Researcher: A binder at this site has to cover exposed leucine, methionine and aromatic side chains while accommodating the glutamates scattered among them. The target is gas vesicle protein GvpG from Oscillatoriales, and the binder is a helical minibinder of 71 residues.

Target sequence: MERVLKNFEYTIQKGINNQMPLESKLILLGQIHYAMERGDLTIKEAEKLEERLGIGLKNYQREMEYAVFGELEEEE

Starting binder: MSELEAGHEYLLKAINEFAESIRERIEELGEKGMSPEKVERLKSKLDAALAEKEEEAARAEELVKAELAAQ

Predicted starting complex, target first:
């Protein structure tokens, strides 16, 4: 768990420093999610990695919701 | 190798689950009295948004394939 997290943190930082394209970020996002599903990462760890990466599944969901509903706000 | 493919599959699965969740919300709005014309317009916007995200994922899949071919 700690070693998996450290490897992701290193890979993400290297990608940020080298200005990786969106497609590479999506590959990493998928790998983060897969690691979470295997139990190699906790939900909180995955969320932290997504924040550093600059994209996340929740951001994708919000983008799709905005594209459909426009300026509609979620009522919770 | 299978890790790259598995990661991509989970990404696609998540995108499709988001689309289905949004579709359910659109149907709920129709049940609450939104006009059928507006409901269809929202569904068209969903189809376009899903296609856009699937295209992004497809380009990422090309990178996965290139990585696997280099092994």
């Amino acid at each position: 768990m700690e070693r998996v997290l450290k490897n992701f943190e290193y890979t993400i930082q290297k990608g940020i420093n080298n200005q990786m394209p969106l497609e590479s970020k999506l590959i990493l996002l998928g790998q983060i999610h897969y690691a979470m599903e295997r139990g190699d990462l906790t939900i909180k760890e995955a969320e932290k990695l997504e924040e550093r990466l600059g994209i996340g599944l929740k951001n994708y969901q919000r983008e799709m919701e905005y594209a459909v509903f426009g300026e509609l706000e979620e009522e919770e | 190798m299978s890790e790259l493919e598995a990661g991509h599959e989970y990404l696609l699965k998540a995108i499709n689950e988001f689309a289905e969740s949004i579709r359910e919300r659109i149907e709920e709005l129709g049940e609450k009295g939104m006009s059928p014309e507006k409901v269809e317009r929202l569904k068209s916007k969903l189809d376009a948004a899903l296609a856009e995200k699937e295209e992004e994922a497809a380009r990422a899949e090309e990178l996965v394939k290139a990585e696997l071919a280099a092994q």

Modeller: All the structures and outcomes here are computed predictions, and none is a measurement. Each design is compared with the parent sequence, meaning the best binder up to that point.

Researcher: What does Ala6→Arg + Tyr10→Ala do in the binder's first helix?

Modeller: It is predicted to improve binding, and both substitutions enter the parent sequence. Arg6 lies against target Tyr34, as alanine does. Tyr10 covers target His33, Tyr34 and Glu37, whereas Ala10 keeps only Tyr34. Elsewhere, binder Leu11 reaches target Leu29, and binder Arg41 pairs with target Glu71. Removing the ring may let the helix settle closer, but neither substitution can be credited alone.

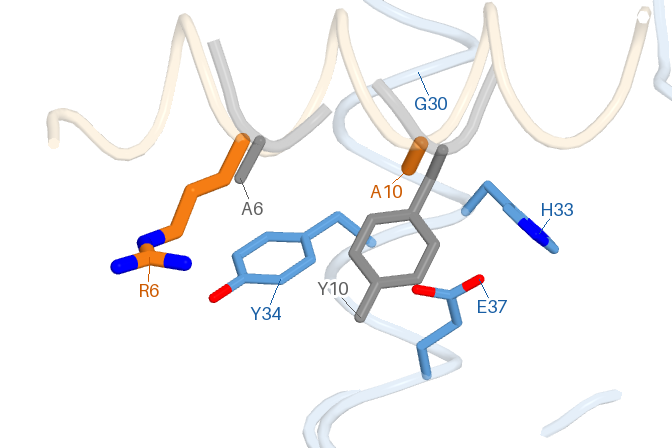
Ala6→Arg + Tyr10→Ala, with old side chains gray, new ones orange, and target Gly30, His33, Tyr34 and Glu37 blue. Here and below, any dashes link polar atoms that lie close in one sampled model; the description keeps to bonds found in a majority of the models.

Researcher: And Ala10→Lys + Arg41→Gln, one in each helix?

Modeller: The calculation strongly disfavors it. Lys10 gives up alanine's contact with target Tyr34 and only grazes His33, while Gln41 loses the salt bridge to target Glu71. Binder Leu11 and Ala60 also lose packing. Either substitution could be responsible.

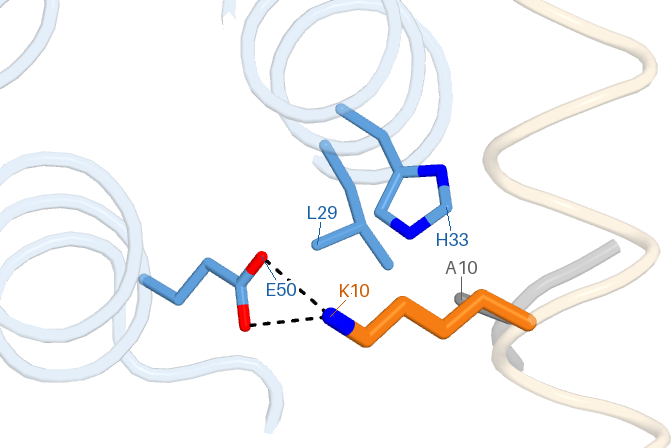
Ala10→Lys near target Leu29, His33 and Glu50, with the old binder overlaid on the new pose.

Researcher: What about Lys45→Ile, in the second helix?

Modeller: That is predicted to be severely damaging. Isoleucine keeps lysine's contact with target Val68 and adds Ala67, but cannot form its salt bridge to Glu71. Salt bridges from binder Glu3 and Arg59 disappear too. Charge seems to matter more here than extra nonpolar surface.

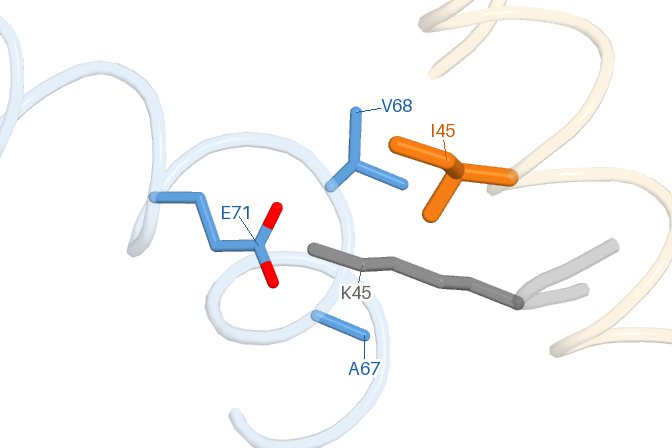
Lys45→Ile beside target Ala67, Val68 and Glu71.

Researcher: How does Phe18→Ile fare in the first helix?

Modeller: It is predicted to be beneficial and is carried forward. Both side chains touch target Leu57 and Gln61, and isoleucine also meets Tyr60. Binder Glu3 gains a backbone hydrogen bond with target Gln31, and binder Leu4 and Ala10 reach target Ile27 and His33, respectively. The smaller, branched residue may seat the whole helix better, although binder Arg41 and Arg59 lose their salt bridges.

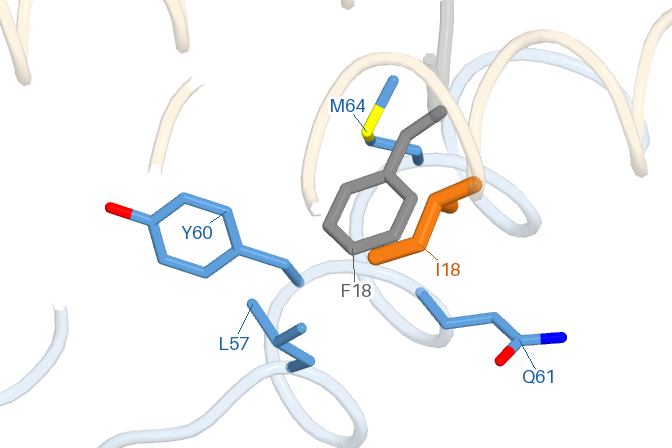
Phe18→Ile among target Leu57, Tyr60, Gln61 and Met64.

Researcher: And Leu42→Arg, in the second helix?

Modeller: The prediction is neutral, so the parent sequence stays. Arginine retains leucine's contacts with target Val68 and Phe69 and adds Leu72, presumably using its hydrocarbon stem. Meanwhile, binder Lys45 slips off target Val68.

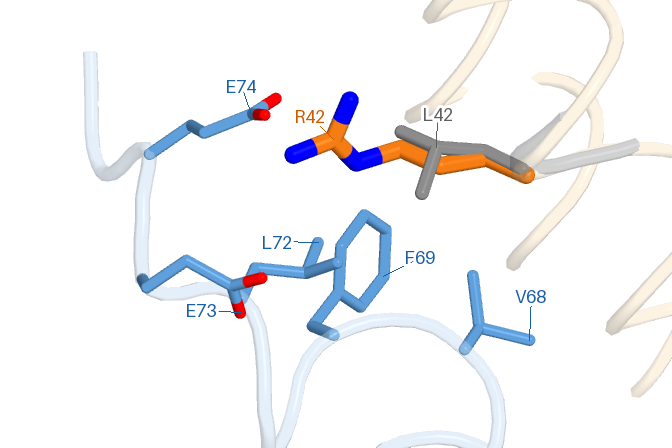
Leu42→Arg with target Val68, Phe69 and Leu72.

Researcher: What happens with Lys53→Ile, further along that helix?

Modeller: The calculation favors it, and it joins the parent sequence. Lysine lies on target Tyr60 and Met64 and forms a salt bridge with Glu63; isoleucine packs against each of them. Binder Ile18 and Leu46 also close onto target Met64, though some first-helix contacts go. Better burial of that methionine plausibly outweighs the lost charge pair.

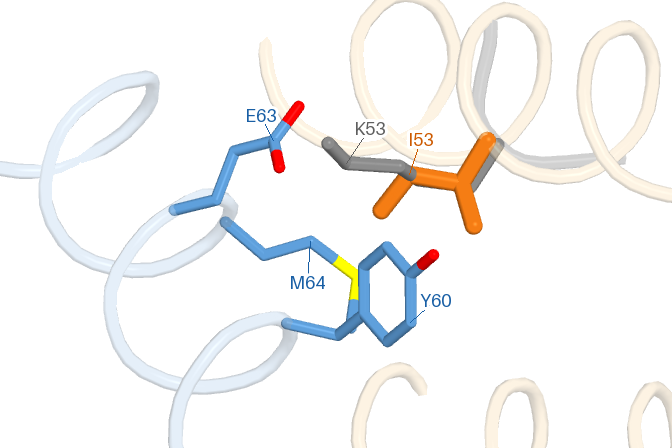
Lys53→Ile against target Tyr60, Glu63 and Met64.

Researcher: What does Gly7→Ala do in the first helix?

Modeller: It is predicted to be tolerated, without gain, and is not kept. Glycine merely skims target Gly30, Gln31 and Tyr34, while alanine rests on Gly30 and Gln31. Binder Glu3 loses its backbone hydrogen bond, which may cancel the added packing.

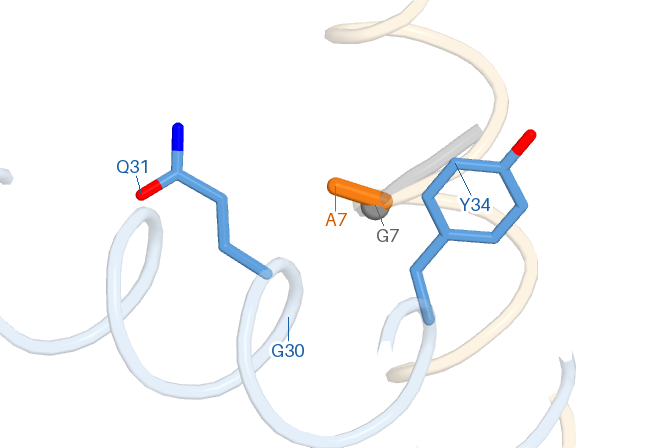
Gly7→Ala facing target Gly30, Gln31 and Tyr34.

Researcher: And Gly7→Thr?

Modeller: This too is predicted to be neutral, so glycine stays. Threonine makes fuller contact with target Gly30, Gln31 and Tyr34, but the same hydrogen bond goes, and binder Leu4 leaves target Ile27. A side chain here appears to trade one contact for another.

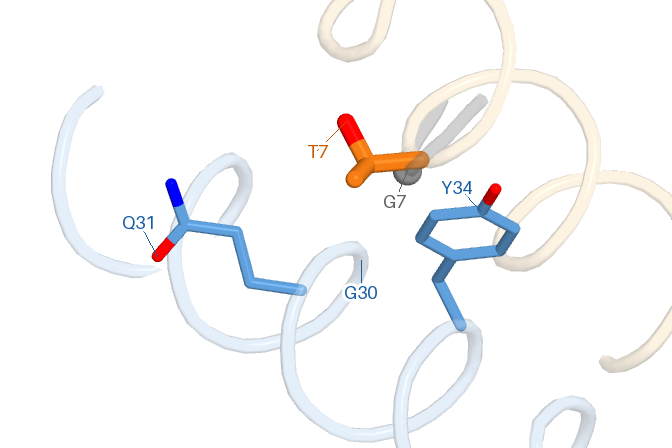
Gly7→Thr facing target Gly30, Gln31 and Tyr34.

Researcher: How about Leu4→Asn + Ala19→Phe, both in the first helix?

Modeller: The pair is predicted to impair binding greatly. Asn4 exchanges leucine's packing on target Ile27 for a hydrogen bond to target Gln31, which loses its bond with binder Glu3. Phe19, like alanine, hardly reaches target Met64, so its bulk seems to buy nothing. The two effects cannot be separated.

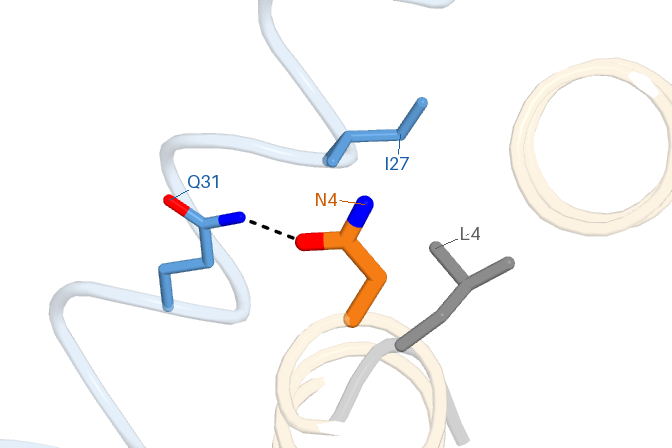
Leu4→Asn near target Ile27 and Gln31.

Researcher: And Ala60→Met + Leu63→Ile, late in the second helix?

Modeller: That design is predicted to be highly deleterious. Met60 touches target Glu23 and Leu26 just as alanine does, while Ile63 loses leucine's contact with target Glu23. Crowding by methionine or isoleucine's lower helix propensity could contribute, but the contacts alone do not explain so large a drop.

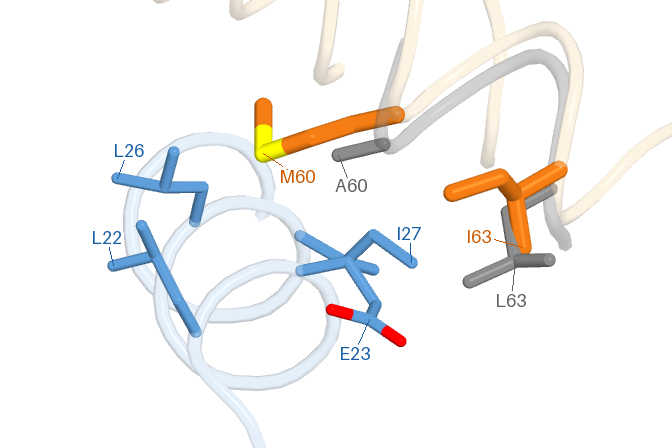
Ala60→Met + Leu63→Ile with target Leu22, Glu23, Leu26 and Ile27.

Researcher: What of Ala49→Ile, midway along that helix?

Modeller: It comes out neutral in the calculation and is not adopted. Alanine touches only target Met64, and isoleucine extends to Glu63 and Ala67. However, binder Leu46 loses target Met64 and binder Ile53 loses target Glu63, suggesting that the larger residue displaces its neighbors.

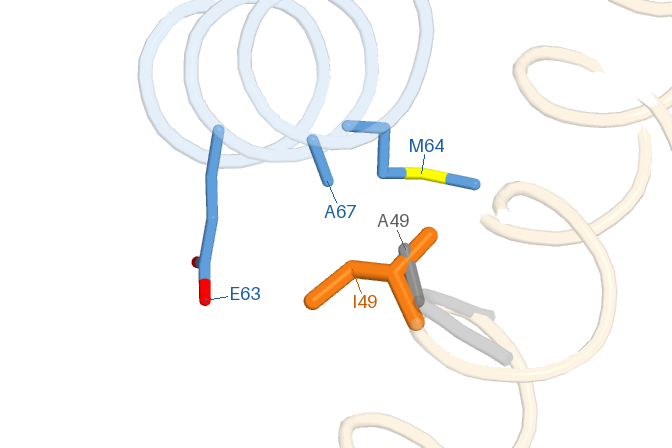
Ala49→Ile beside target Glu63, Met64 and Ala67.

Researcher: What does Glu3→Arg do, near the binder's amino terminus?

Modeller: It is predicted to be tolerated, leaving the parent sequence unchanged. Glutamate's packing on target Tyr34 and salt bridge to Arg38 are lost, and like charges now sit close together. Arginine keeps the backbone hydrogen bond with target Gln31 and adds another bond to it, which may compensate.

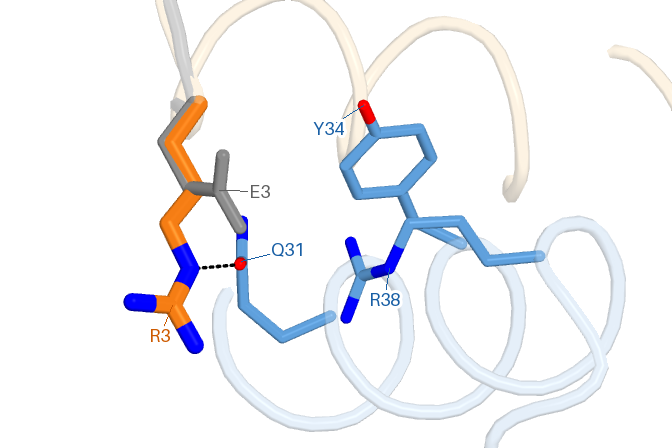
Glu3→Arg near target Gln31, Tyr34 and Arg38.

Researcher: And Lys45→Arg, in the second helix?

Modeller: The calculation neither favors nor disfavors it, so lysine remains. Arginine preserves the salt bridge to target Glu71, adding packing on Ala67 and Val68 and a hydrogen bond to the Val68 backbone. Taken with the isoleucine design, this suggests that positive charge is what counts here.

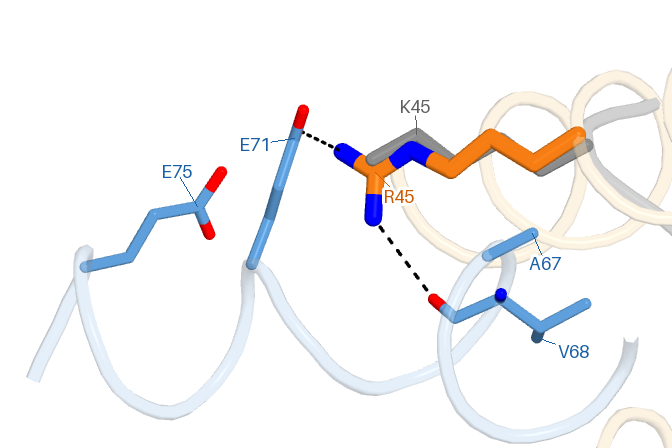
Lys45→Arg with target Ala67, Val68, Glu71 and Glu75.

Researcher: How does Leu4→Gln fare in the first helix?

Modeller: It is predicted to be neutral and is not retained. Glutamine lets go of target Ile27 and finds no lasting partner, while binder Lys45 regains target Val68. Leucine's contact therefore looks dispensable, and its loss alone is unlikely to explain the Leu4→Asn + Ala19→Phe result.

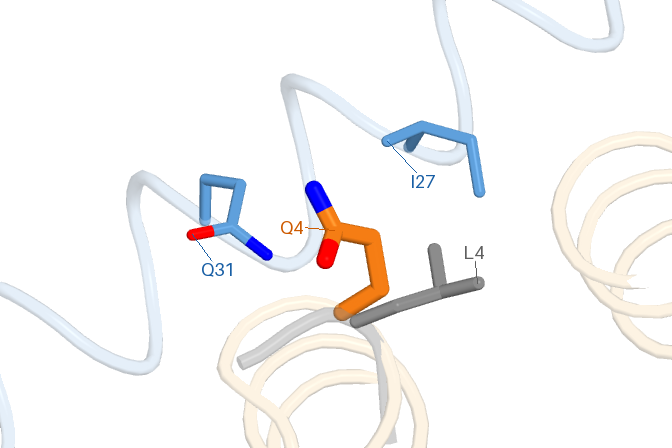
Leu4→Gln near target Ile27 and Gln31.

Researcher: What about Arg6→Val, close by?

Modeller: That is disfavored by the calculation. Both residues lie on target Tyr34, but the surrounding contacts shift: binder Leu11 and Ala14 gain packing while Leu4, Ala10 and Ile53 lose some. Valine branches close to the backbone and suits helices less well, which may alter how this one sits.

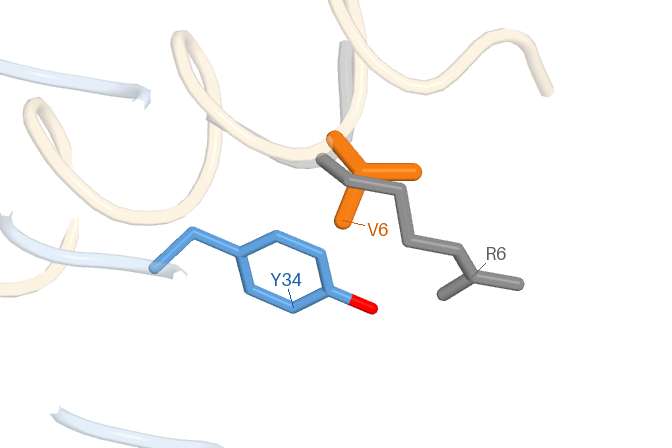
Arg6→Val against target Tyr34.

Researcher: And Leu50→Gly, in the second helix?

Modeller: It is predicted to be very damaging. Neither residue does more than brush target Met64, so direct contact offers no explanation. Glycine probably destabilizes the helix or removes packing within the binder. Consistent with a wider shift, binder Leu4, Ala10 and Ile18 lose target contacts while others form.

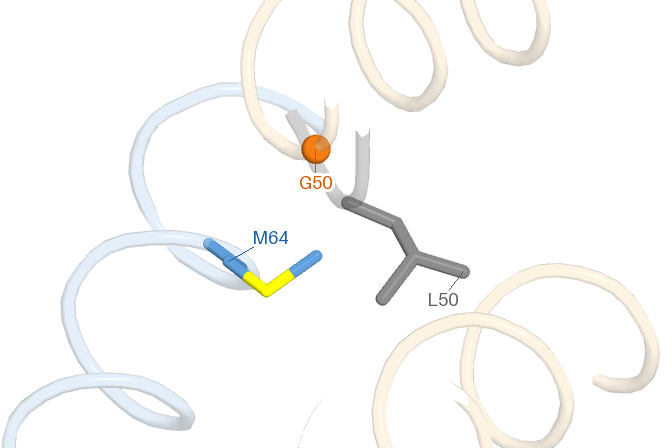
Leu50→Gly near target Met64.

Researcher: Which design is best overall?

Modeller: The one carrying Ala6→Arg + Tyr10→Ala + Phe18→Ile + Lys53→Ile. The calculation strongly favors it over the start, and its interface is confidently predicted.

Its sequence: MSELERGHEALLKAINEIAESIRERIEELGEKGMSPEKVERLKSKLDAALAEIEEEAARAEELVKAELAAQ

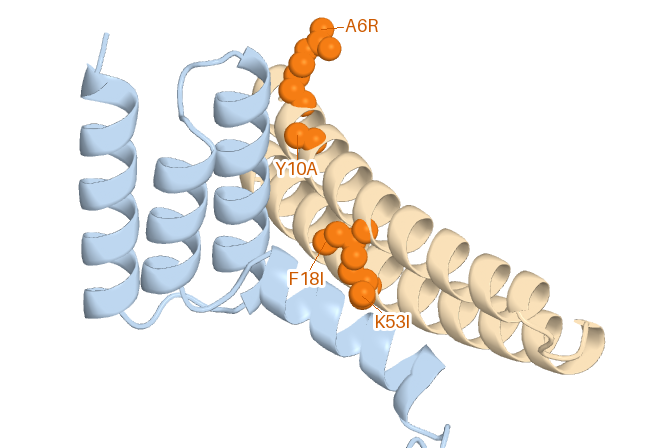
The whole final complex, with the target pale blue, the binder pale orange and side chains that differ from the start as orange spheres.

Researcher: What does this target want from a binder?

Modeller: The predictions favor an aliphatic core, with binder Ile18, Ile22, Leu46 and Ile53 around target Met64, and binder Ile26 and Leu42 extending over target Val68. At binder positions 18 and 53, isoleucine is preferred to phenylalanine and lysine, respectively. At the edge, binder Arg25 pairs with target Glu65, and binder position 45 does best with lysine or arginine facing target Glu71. Against target Tyr34, the favored combination is binder Arg6 with a small Ala10.

Extra contacts from binder positions 7, 42 and 49 bring no predicted gain. The predictions argue against isoleucine at binder position 45, valine at 6 and glycine at 50, even though that last position scarcely meets the target. They also caution against bulk at 10, 19 and 60, but that evidence comes only from paired substitutions.